# Side-chain replacements in a minibinder for a DUF4362 protein

The target was a DUF4362 domain-containing protein from Chryseomicrobium.

Target sequence: MKKLSLFGMFLLILLAGCQFENIPDVIEHQGGNFENDEYFGAFIKNIEAGISDQVDYVRYGEEGEEIVTKLRFNGSEIHVGTYVGWRTIEKFTCLSAEQQGFEESISFLLKDCSGDITGHLELASYPLSSEEENQ

Starting binder sequence: SAETAALIDLLDEAGKNLFAEMSQAEGGLYEITEDFRDALDDLVDELEKSDDPDAVKEKYAKRMTALYEKYKDSGVDWSPALQKQIEIIELLLQ

A model of the two together, with the target as the first chain:
Amino acid sequence: MKKLSLFGMFLLILLAGCQFENIPDVIEHQGGNFENDEYFGAFIKNIEAGISDQVDYVRYGEEGEEIVTKLRFNGSEIHVGTYVGWRTIEKFTCLSAEQQGFEESISFLLKDCSGDITGHLELASYPLSSEEENQ
Amino acid sequence: SAETAALIDLLDEAGKNLFAEMSQAEGGLYEITEDFRDALDDLVDELEKSDDPDAVKEKYAKRMTALYEKYKDSGVDWSPALQKQIEIIELLLQ
């Protein structure tokens, strides 16, 4: 029981540090190419499993300003906030999310929302084959 | 007013700096960050609409102090840089 050696304390500090891991970013670049969009699917799987999860979806306005939508699933509800800089553009809560496939794209949908958005919202739409084609 | 517009510009810059510091302490700060963001959003919104900016400043100085008191013992690492940004905002509200 006395193995709180320097290594043991160091490991405990590392484990506590894991609570502050970076939140994944899905990035929509100006031109429509997406990076890390697989995190939308992973988020949905965790919602279906009742496992808390989080995603930041980043896109850019015409003047290069970052527009961030923060998705936070607490095990029951998805809390959503959209920000430009530090300022809140909108906040709402949704009960579920899904991906919906189309011939050339995938839509990420938020469902049963209330607050600043009510009903359903298509948050993002990304191409199925953008990786192979374009530069 | 011109004075109120200048105050809003200073608060925008202070908010940018505050949330840059809070983002580096990620994870355990989400609820705290959102409480401060809500307070600052409400402050700027109220300043834009109010004909009594001194009353708005006093109201939000109290709200900011209450938020700091609520969370100061929460186990969060209140780094000197983070504390400095909160102090700058408090000074702007005097």

All structures here were computed rather than measured, so every effect on binding is a prediction.

## Y30L

The first candidate put leucine in place of Tyr30, which lay in the binder's second helix against target Arg72. It was predicted to bind far worse than the starting design, which remained the reference. No reliable bound arrangement emerged. A flat aromatic ring can lie along an arginine side chain, and the smaller, branched leucine probably could not supply that surface.

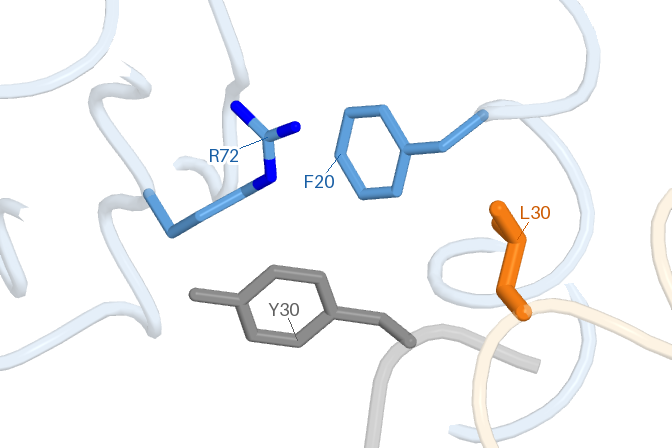
Y30L near target Phe20 and Arg72, with the old side chain gray, the new one orange and target residues blue. Here and below, any dashes link polar atoms that lie close in one sampled model; only those that persist from model to model count as bonds in the text.

## A25F, E34M and L40F

Binder Ala25 sat in a loop without a steady target contact. In helix 2, Glu34 hydrogen-bonded to target Tyr83 and formed a salt bridge with Lys91, while Leu40 rested against target Trp86. This candidate's predicted affinity was far below that of the reference, and its placement was uncertain. Losing the carboxylate or crowding Trp86 could each have contributed.

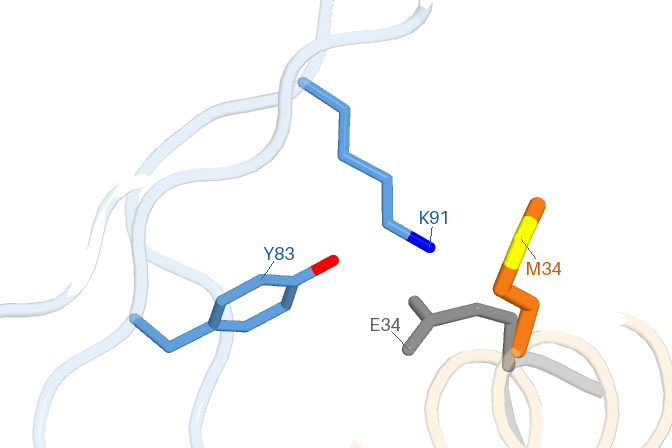
E34M beside target Tyr83 and Lys91, with the variant laid onto the earlier pose.

## Y30R

Arginine next replaced the binder's Tyr30, the ring adjoining target Arg72. The candidate was predicted to be a much poorer binder and could not be positioned with confidence. Like leucine, arginine removed the aromatic ring, and it may also have been repelled by the positive charge of Arg72.

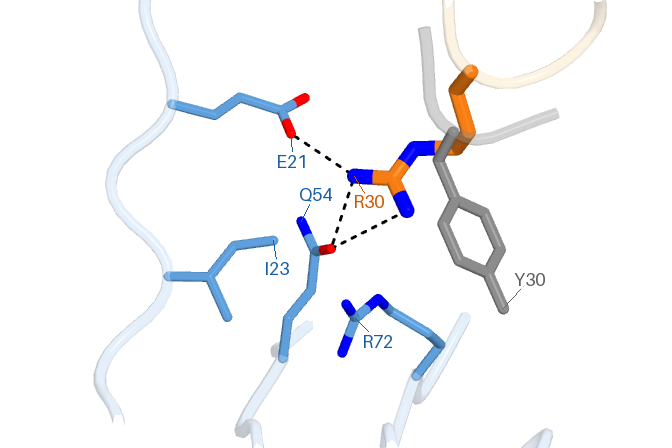
Y30R with target Glu21, Ile23, Gln54 and Arg72.

## Y30W

Tryptophan offered a larger ring system where binder Tyr30 met target Arg72. With Y30W, the binder was expected to hold the target far more tightly, and this candidate became the reference. Trp30 kept the Arg72 contact and reached target His79, while binder Glu34 settled against Tyr83. Together with the leucine and arginine results, this suggested that the site favored a broad aromatic face.

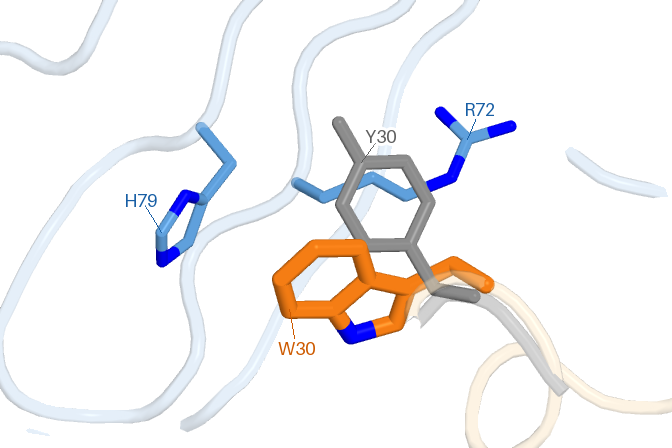
Y30W beside target Arg72 and His79, with the old binder laid onto the new pose.

## Q24E, E26T and E34D

Binder Gln24, in helix 1, and Glu26, in the following loop, only grazed target Glu21, whereas Glu34 engaged Tyr83 and Lys91. Predicted binding by this candidate trailed far behind the reference. The binder shifted, Glu24 found no steady partner, and Thr26 brushed target Gln19. Asp34 scarcely reached Tyr83 or Lys91. Its charge was unchanged, so its shorter reach was a plausible cause, although the replacement was not tested alone.

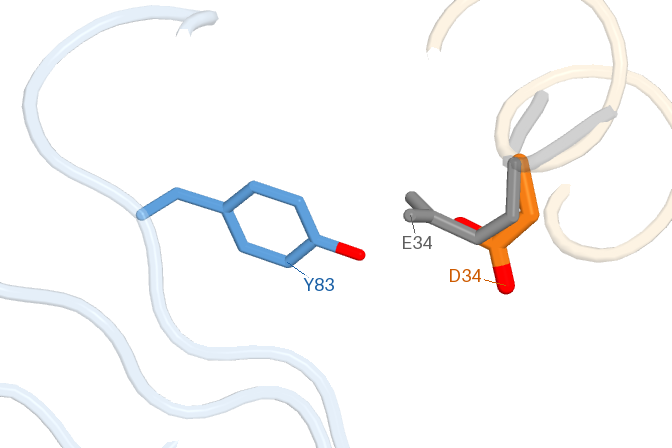
E34D near target Tyr83, with the old binder laid onto the new pose.

## E87A

Binder Glu87, in helix 4, had no steady contact with the target. When it was trimmed to alanine, predicted affinity was essentially maintained, and the reference stayed unchanged. Ala87 made no lasting contact either, as suited a position away from the interface.

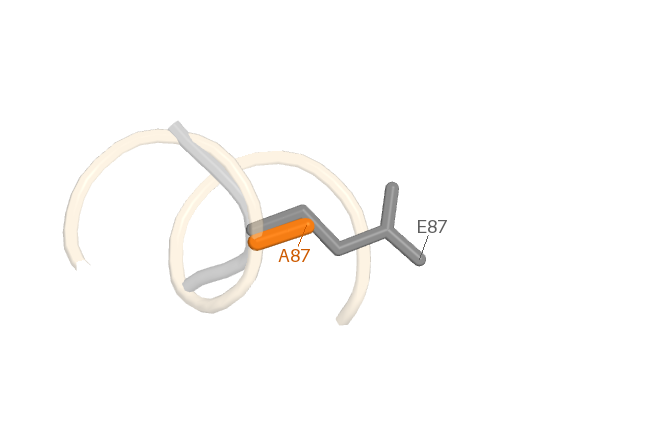
E87A, with no target residue close enough to be drawn.

## D12E, E34R and D41L

Binder Asp12, in helix 1, hydrogen-bonded to target Trp86, and Glu34 paired with target Lys91. Asp41, in helix 2, formed a salt bridge with target Arg87 and hydrogen bonds to the side chain and backbone of Thr88. Replacing all three gave far weaker predicted binding and no dependable model of the complex. Arg34 would have put a positive charge near Lys91, and Leu41 could not have kept the polar bonds, so either might have been costly.

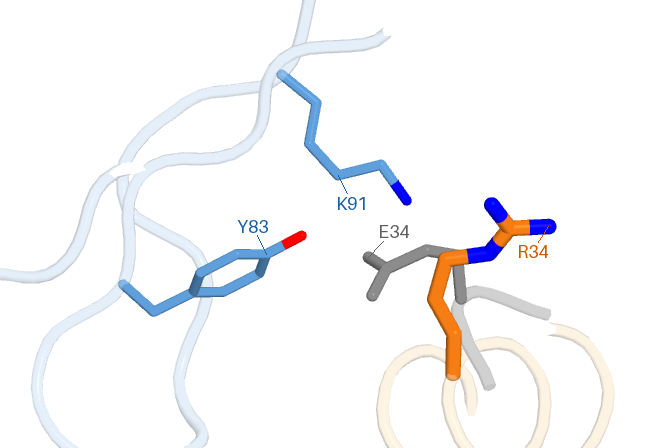
E34R beside target Tyr83 and Lys91, with the variant laid onto the earlier pose.

## Q24N

This replacement shortened binder Gln24, which only skimmed target Glu21, while keeping its amide. The candidate's computed affinity seemed about equal to that of the reference, which was retained. Asn24 had no steady partner, suggesting that the original contact had contributed little.

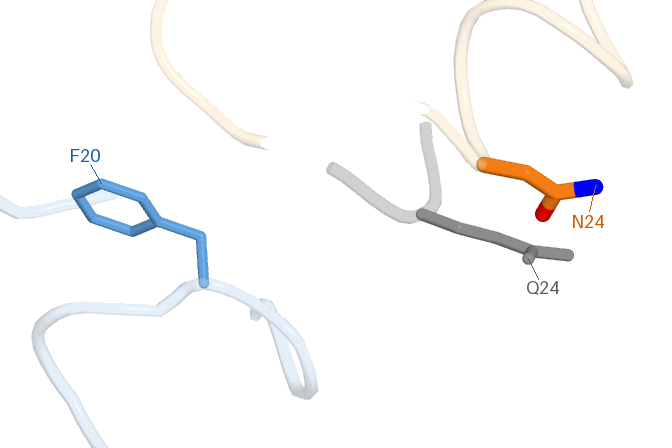
Q24N near target Phe20.

## D12E, F19Y and D45L

In helix 1, binder Asp12 hydrogen-bonded to target Trp86 and Phe19 leaned against it. In helix 2, Asp45 formed a salt bridge with target Arg87. Together the replacements were predicted to be roughly neutral and were not kept.

The binder shifted, with Glu12 touching Trp86 without the hydrogen bonds and Tyr19 spanning target Lys70, Tyr83 and Trp86. Binder Lys16 and Met22 also gained contacts. However, Leu45 hardly met Arg87, Trp30 left target His79, and Glu34 left Tyr83. The gains along helix 1 may have offset the losses along helix 2.

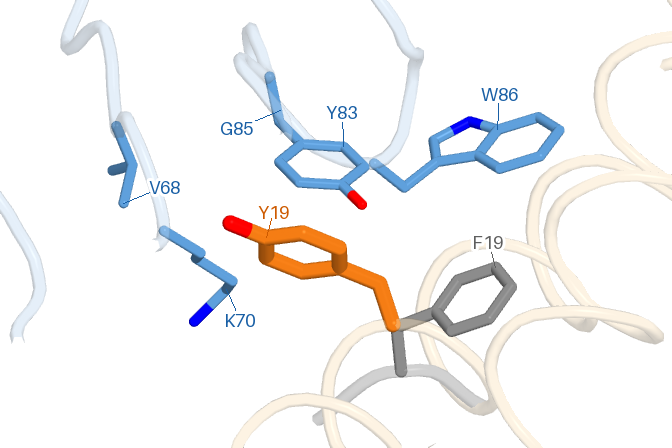
F19Y among target Val68, Lys70, Tyr83, Gly85 and Trp86.

## L40V

Binder Leu40, which rested against target Trp86, was shortened to valine. With L40V, the binder was expected to hold the target much less tightly than the reference did. Yet Val40 still touched Trp86, and binder Asp41 gained contact with Arg87, so the contacts did not explain the loss. Valine may have fitted less snugly or, being β-branched, supported the helix less well.

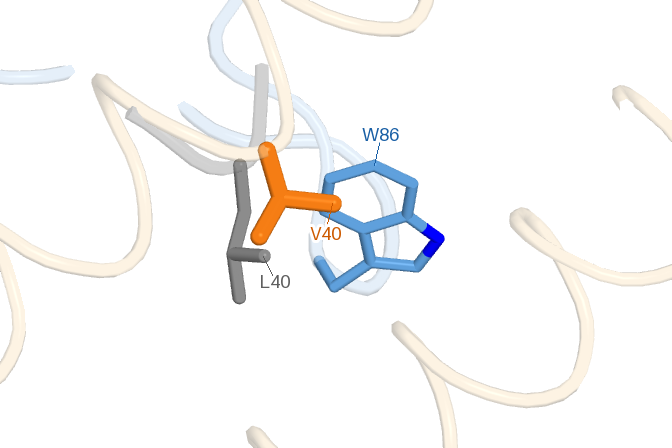
L40V beside target Trp86.

## K16H, Q24R and W30K

Binder Lys16 and Gln24 made only glancing contact with target Trp86 and Glu21, respectively, while Trp30 lay against Arg72 and His79. Predicted binding by this candidate fell far short of the reference, with no well-defined placement. The result could not be assigned to one replacement, but Lys30 repeated the features of Arg30: no aromatic ring, and a positive charge near Arg72.

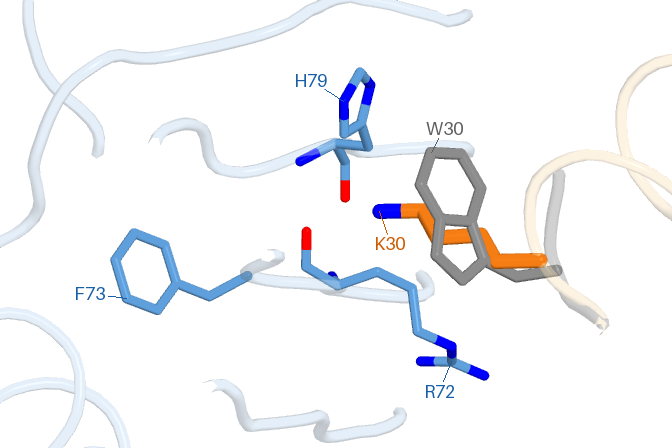
W30K near target Arg72, Phe73 and His79, with the variant laid onto the earlier pose.

## E26S

Serine replaced the binder's loop residue Glu26, which brushed target Glu21. Predicted affinity stayed about level, and the reference stood. Ser26 made no steady contact, but the binder shifted. Its Lys16 met target Trp86, and Phe19 reached Lys70 and Tyr83. Meanwhile Trp30 lost His79, Glu34 no longer nestled against Tyr83, and the salt bridge from Asp45 to Arg87 disappeared. These changes apparently balanced.

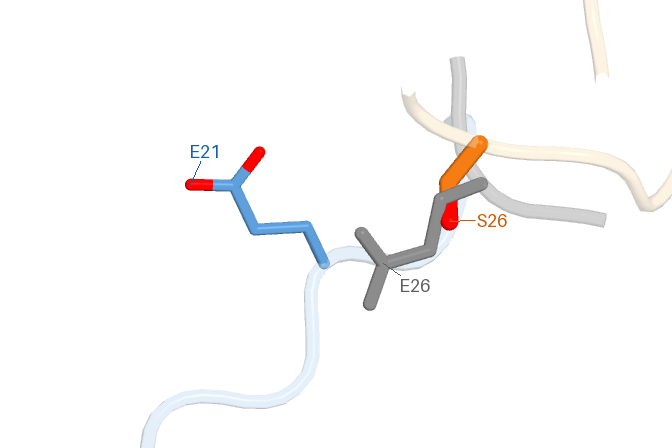
E26S near target Glu21.

## G15W, Q24M and D38W

Binder Gly15 and Gln24, both in helix 1, lightly touched target Trp86 and Glu21, respectively. Asp38, in helix 2, formed a salt bridge with target Lys91. The candidate was predicted to bind far worse than the reference.

It adopted a different pose, in which Met24 had no steady partner and Trp15 hydrogen-bonded to the Trp86 backbone. Trp38 lay against target His79, Val80 and Lys91, with hydrogen bonds to Tyr83 and Lys91. The bulky rings may have forced a poorer overall fit, and their new contacts came at the cost of a salt bridge.

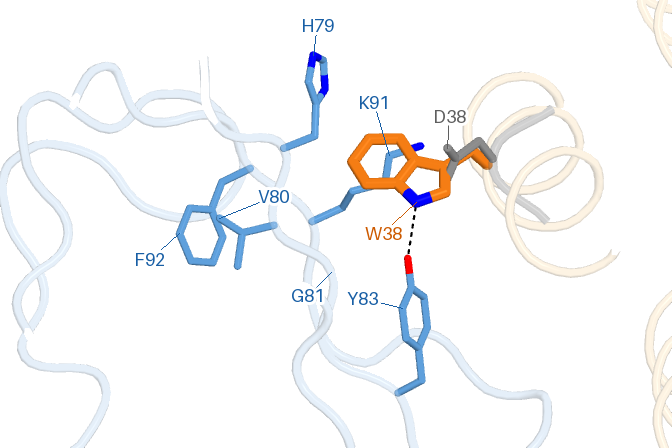
D38W among target His79, Val80, Tyr83 and Lys91, with the old binder laid onto the new pose.

## E26S, W30Y and D41E

Binder Glu26 grazed target Glu21, Trp30 contacted Arg72 and His79, and Asp41 bonded to Arg87 and Thr88. This candidate's predicted affinity was higher than that of the reference, and it became the new reference with all three replacements.

In a shifted pose, Glu41 kept the salt bridge and hydrogen bonds while also lying against target Trp86, Arg87 and Thr88. The restored Tyr30 met Lys70 and Arg72, and Ser26 skimmed Glu21 and Gln54. Binder Lys16 gained Trp86 and Phe19 gained Lys70 and Tyr83, although Asp12 lost a backbone hydrogen bond and Glu34 left Tyr83.

E26S alone had been neutral, and tyrosine had earlier ranked below tryptophan. The longer acid at position 41 was therefore a plausible contributor, but only the combination was shown to improve the prediction.

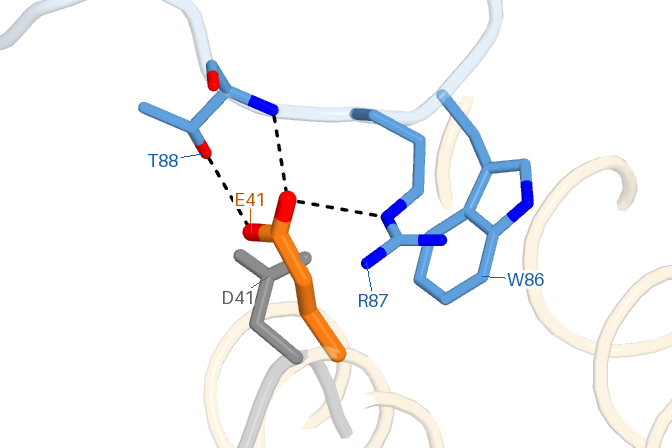
D41E beside target Trp86, Arg87 and Thr88, with the old binder laid onto the new pose.

## E21D, E41I and E90V

Binder Glu21 and Glu90 had no steady target contacts, whereas Glu41 engaged target Trp86, Arg87 and Thr88. The candidate was predicted to be a far poorer binder, and its position on the target was unresolved. Isoleucine, like leucine earlier, could not make the polar bonds of position 41. That was the likeliest explanation, although neither replacement was tested alone.

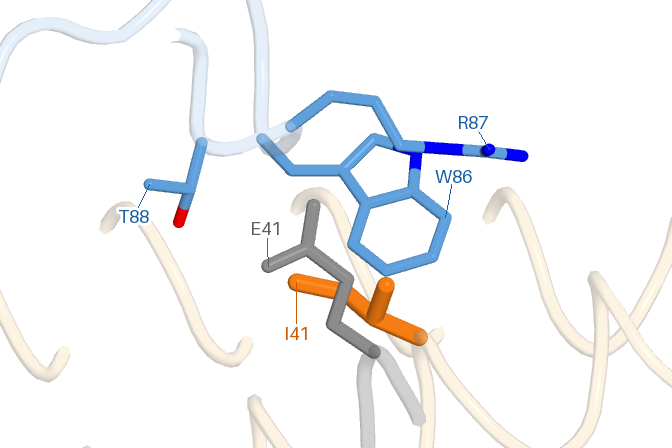
E41I near target Trp86, Arg87 and Thr88.

## E21Q, R37M and Q94A

Binder Glu21 and the terminal Gln94 lacked steady target contacts. Arg37, in helix 2, lay against target Tyr83 and hydrogen-bonded to Thr88 and the Trp86 backbone, though it sat near the like-charged Lys91. With these replacements, the binder was expected to hold the target less tightly than the reference did.

Met37 touched Tyr83 and Trp86 but made no hydrogen bonds, and binder Lys16 lost its Trp86 contact. Gln21 and Ala94 remained unengaged. The arginine's hydrogen bonds may have been worth more than relief from charge repulsion.

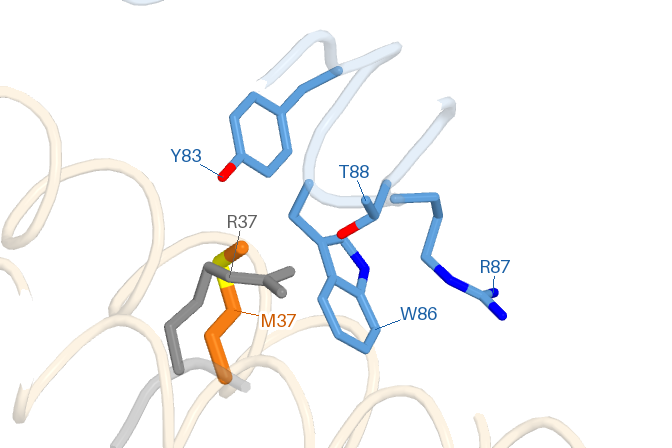
R37M among target Tyr83, Trp86, Arg87 and Thr88.

## D12M, K16T and I89L

Binder Asp12 and Lys16 both contacted target Trp86, with Asp12 also hydrogen-bonding to it. Ile89, in helix 4, had no steady target contact. Predicted binding by this candidate lagged far behind the reference.

Met12 touched Trp86 and Arg87 and made a backbone hydrogen bond to Trp86, but Thr16 scarcely reached that residue and Leu89 stayed unengaged. The binder shifted, and its Phe19 lost target Lys70, Tyr83 and Gly85. A poorer seating of helix 1 probably contributed, though no single replacement could be blamed.

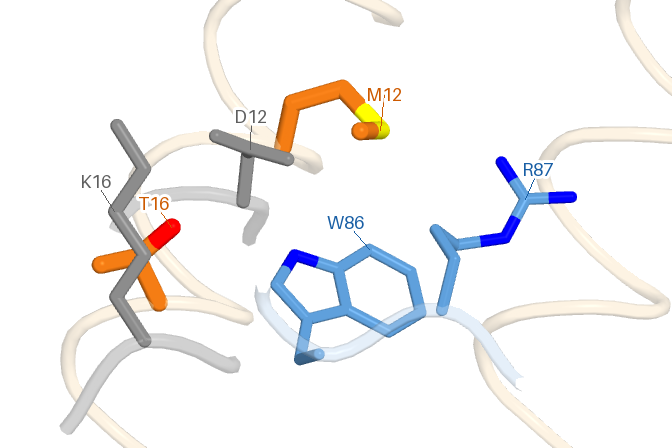
D12M and K16T near target Trp86 and Arg87.

## What the predictions favored

The best design came from the E26S, W30Y and D41E candidate. Because position 30 had returned to tyrosine, it differed from the start only by E26S and D41E. It had a confidently modeled interface and was predicted to bind far better than the starting design.

Final binder sequence: SAETAALIDLLDEAGKNLFAEMSQASGGLYEITEDFRDALEDLVDELEKSDDPDAVKEKYAKRMTALYEKYKDSGVDWSPALQKQIEIIELLLQ

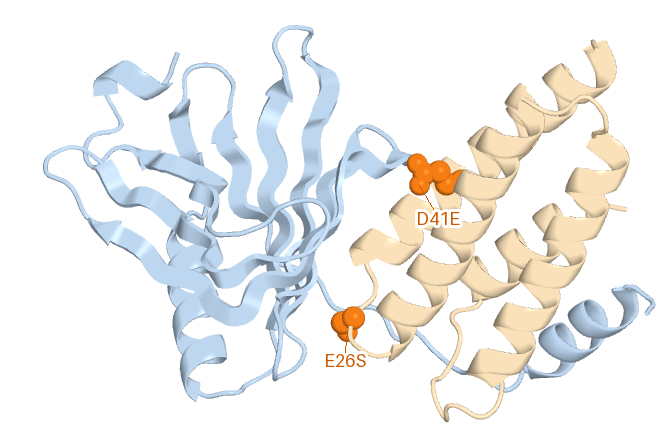
The whole final complex, with the target pale blue, the binder pale orange and side chains that differ from the start as orange spheres.

The predictions favored a binder that surrounded target Trp86, using Asp12, Lys16 and Phe19 from helix 1 and Leu40, Glu41 and Val44 from helix 2. Leucine was strongly preferred to valine at position 40. Binder Phe19 and Met22 also covered target Lys70 and Tyr83, and Ser23 hydrogen-bonded to Lys70. Position 30 called for an aromatic ring against target Arg72, with tryptophan or tyrosine serving according to the surrounding sequence.

Along helix 2, the models favored acids facing the target's positive charges: Glu34 and Asp38 toward Lys91, and Glu41 toward Arg87 and Thr88. Asp45 also paired with Arg87 but appeared more dispensable. Arg37 supplied hydrogen bonds to target Thr88 and the Trp86 backbone.

The clearest choices to avoid were a nonaromatic residue at binder position 30 and valine at 40. Evidence from combined replacements also argued against shortening or removing the acid at 34, hydrophobic residues at 37 or 41, and bulky rings at 15 and 38.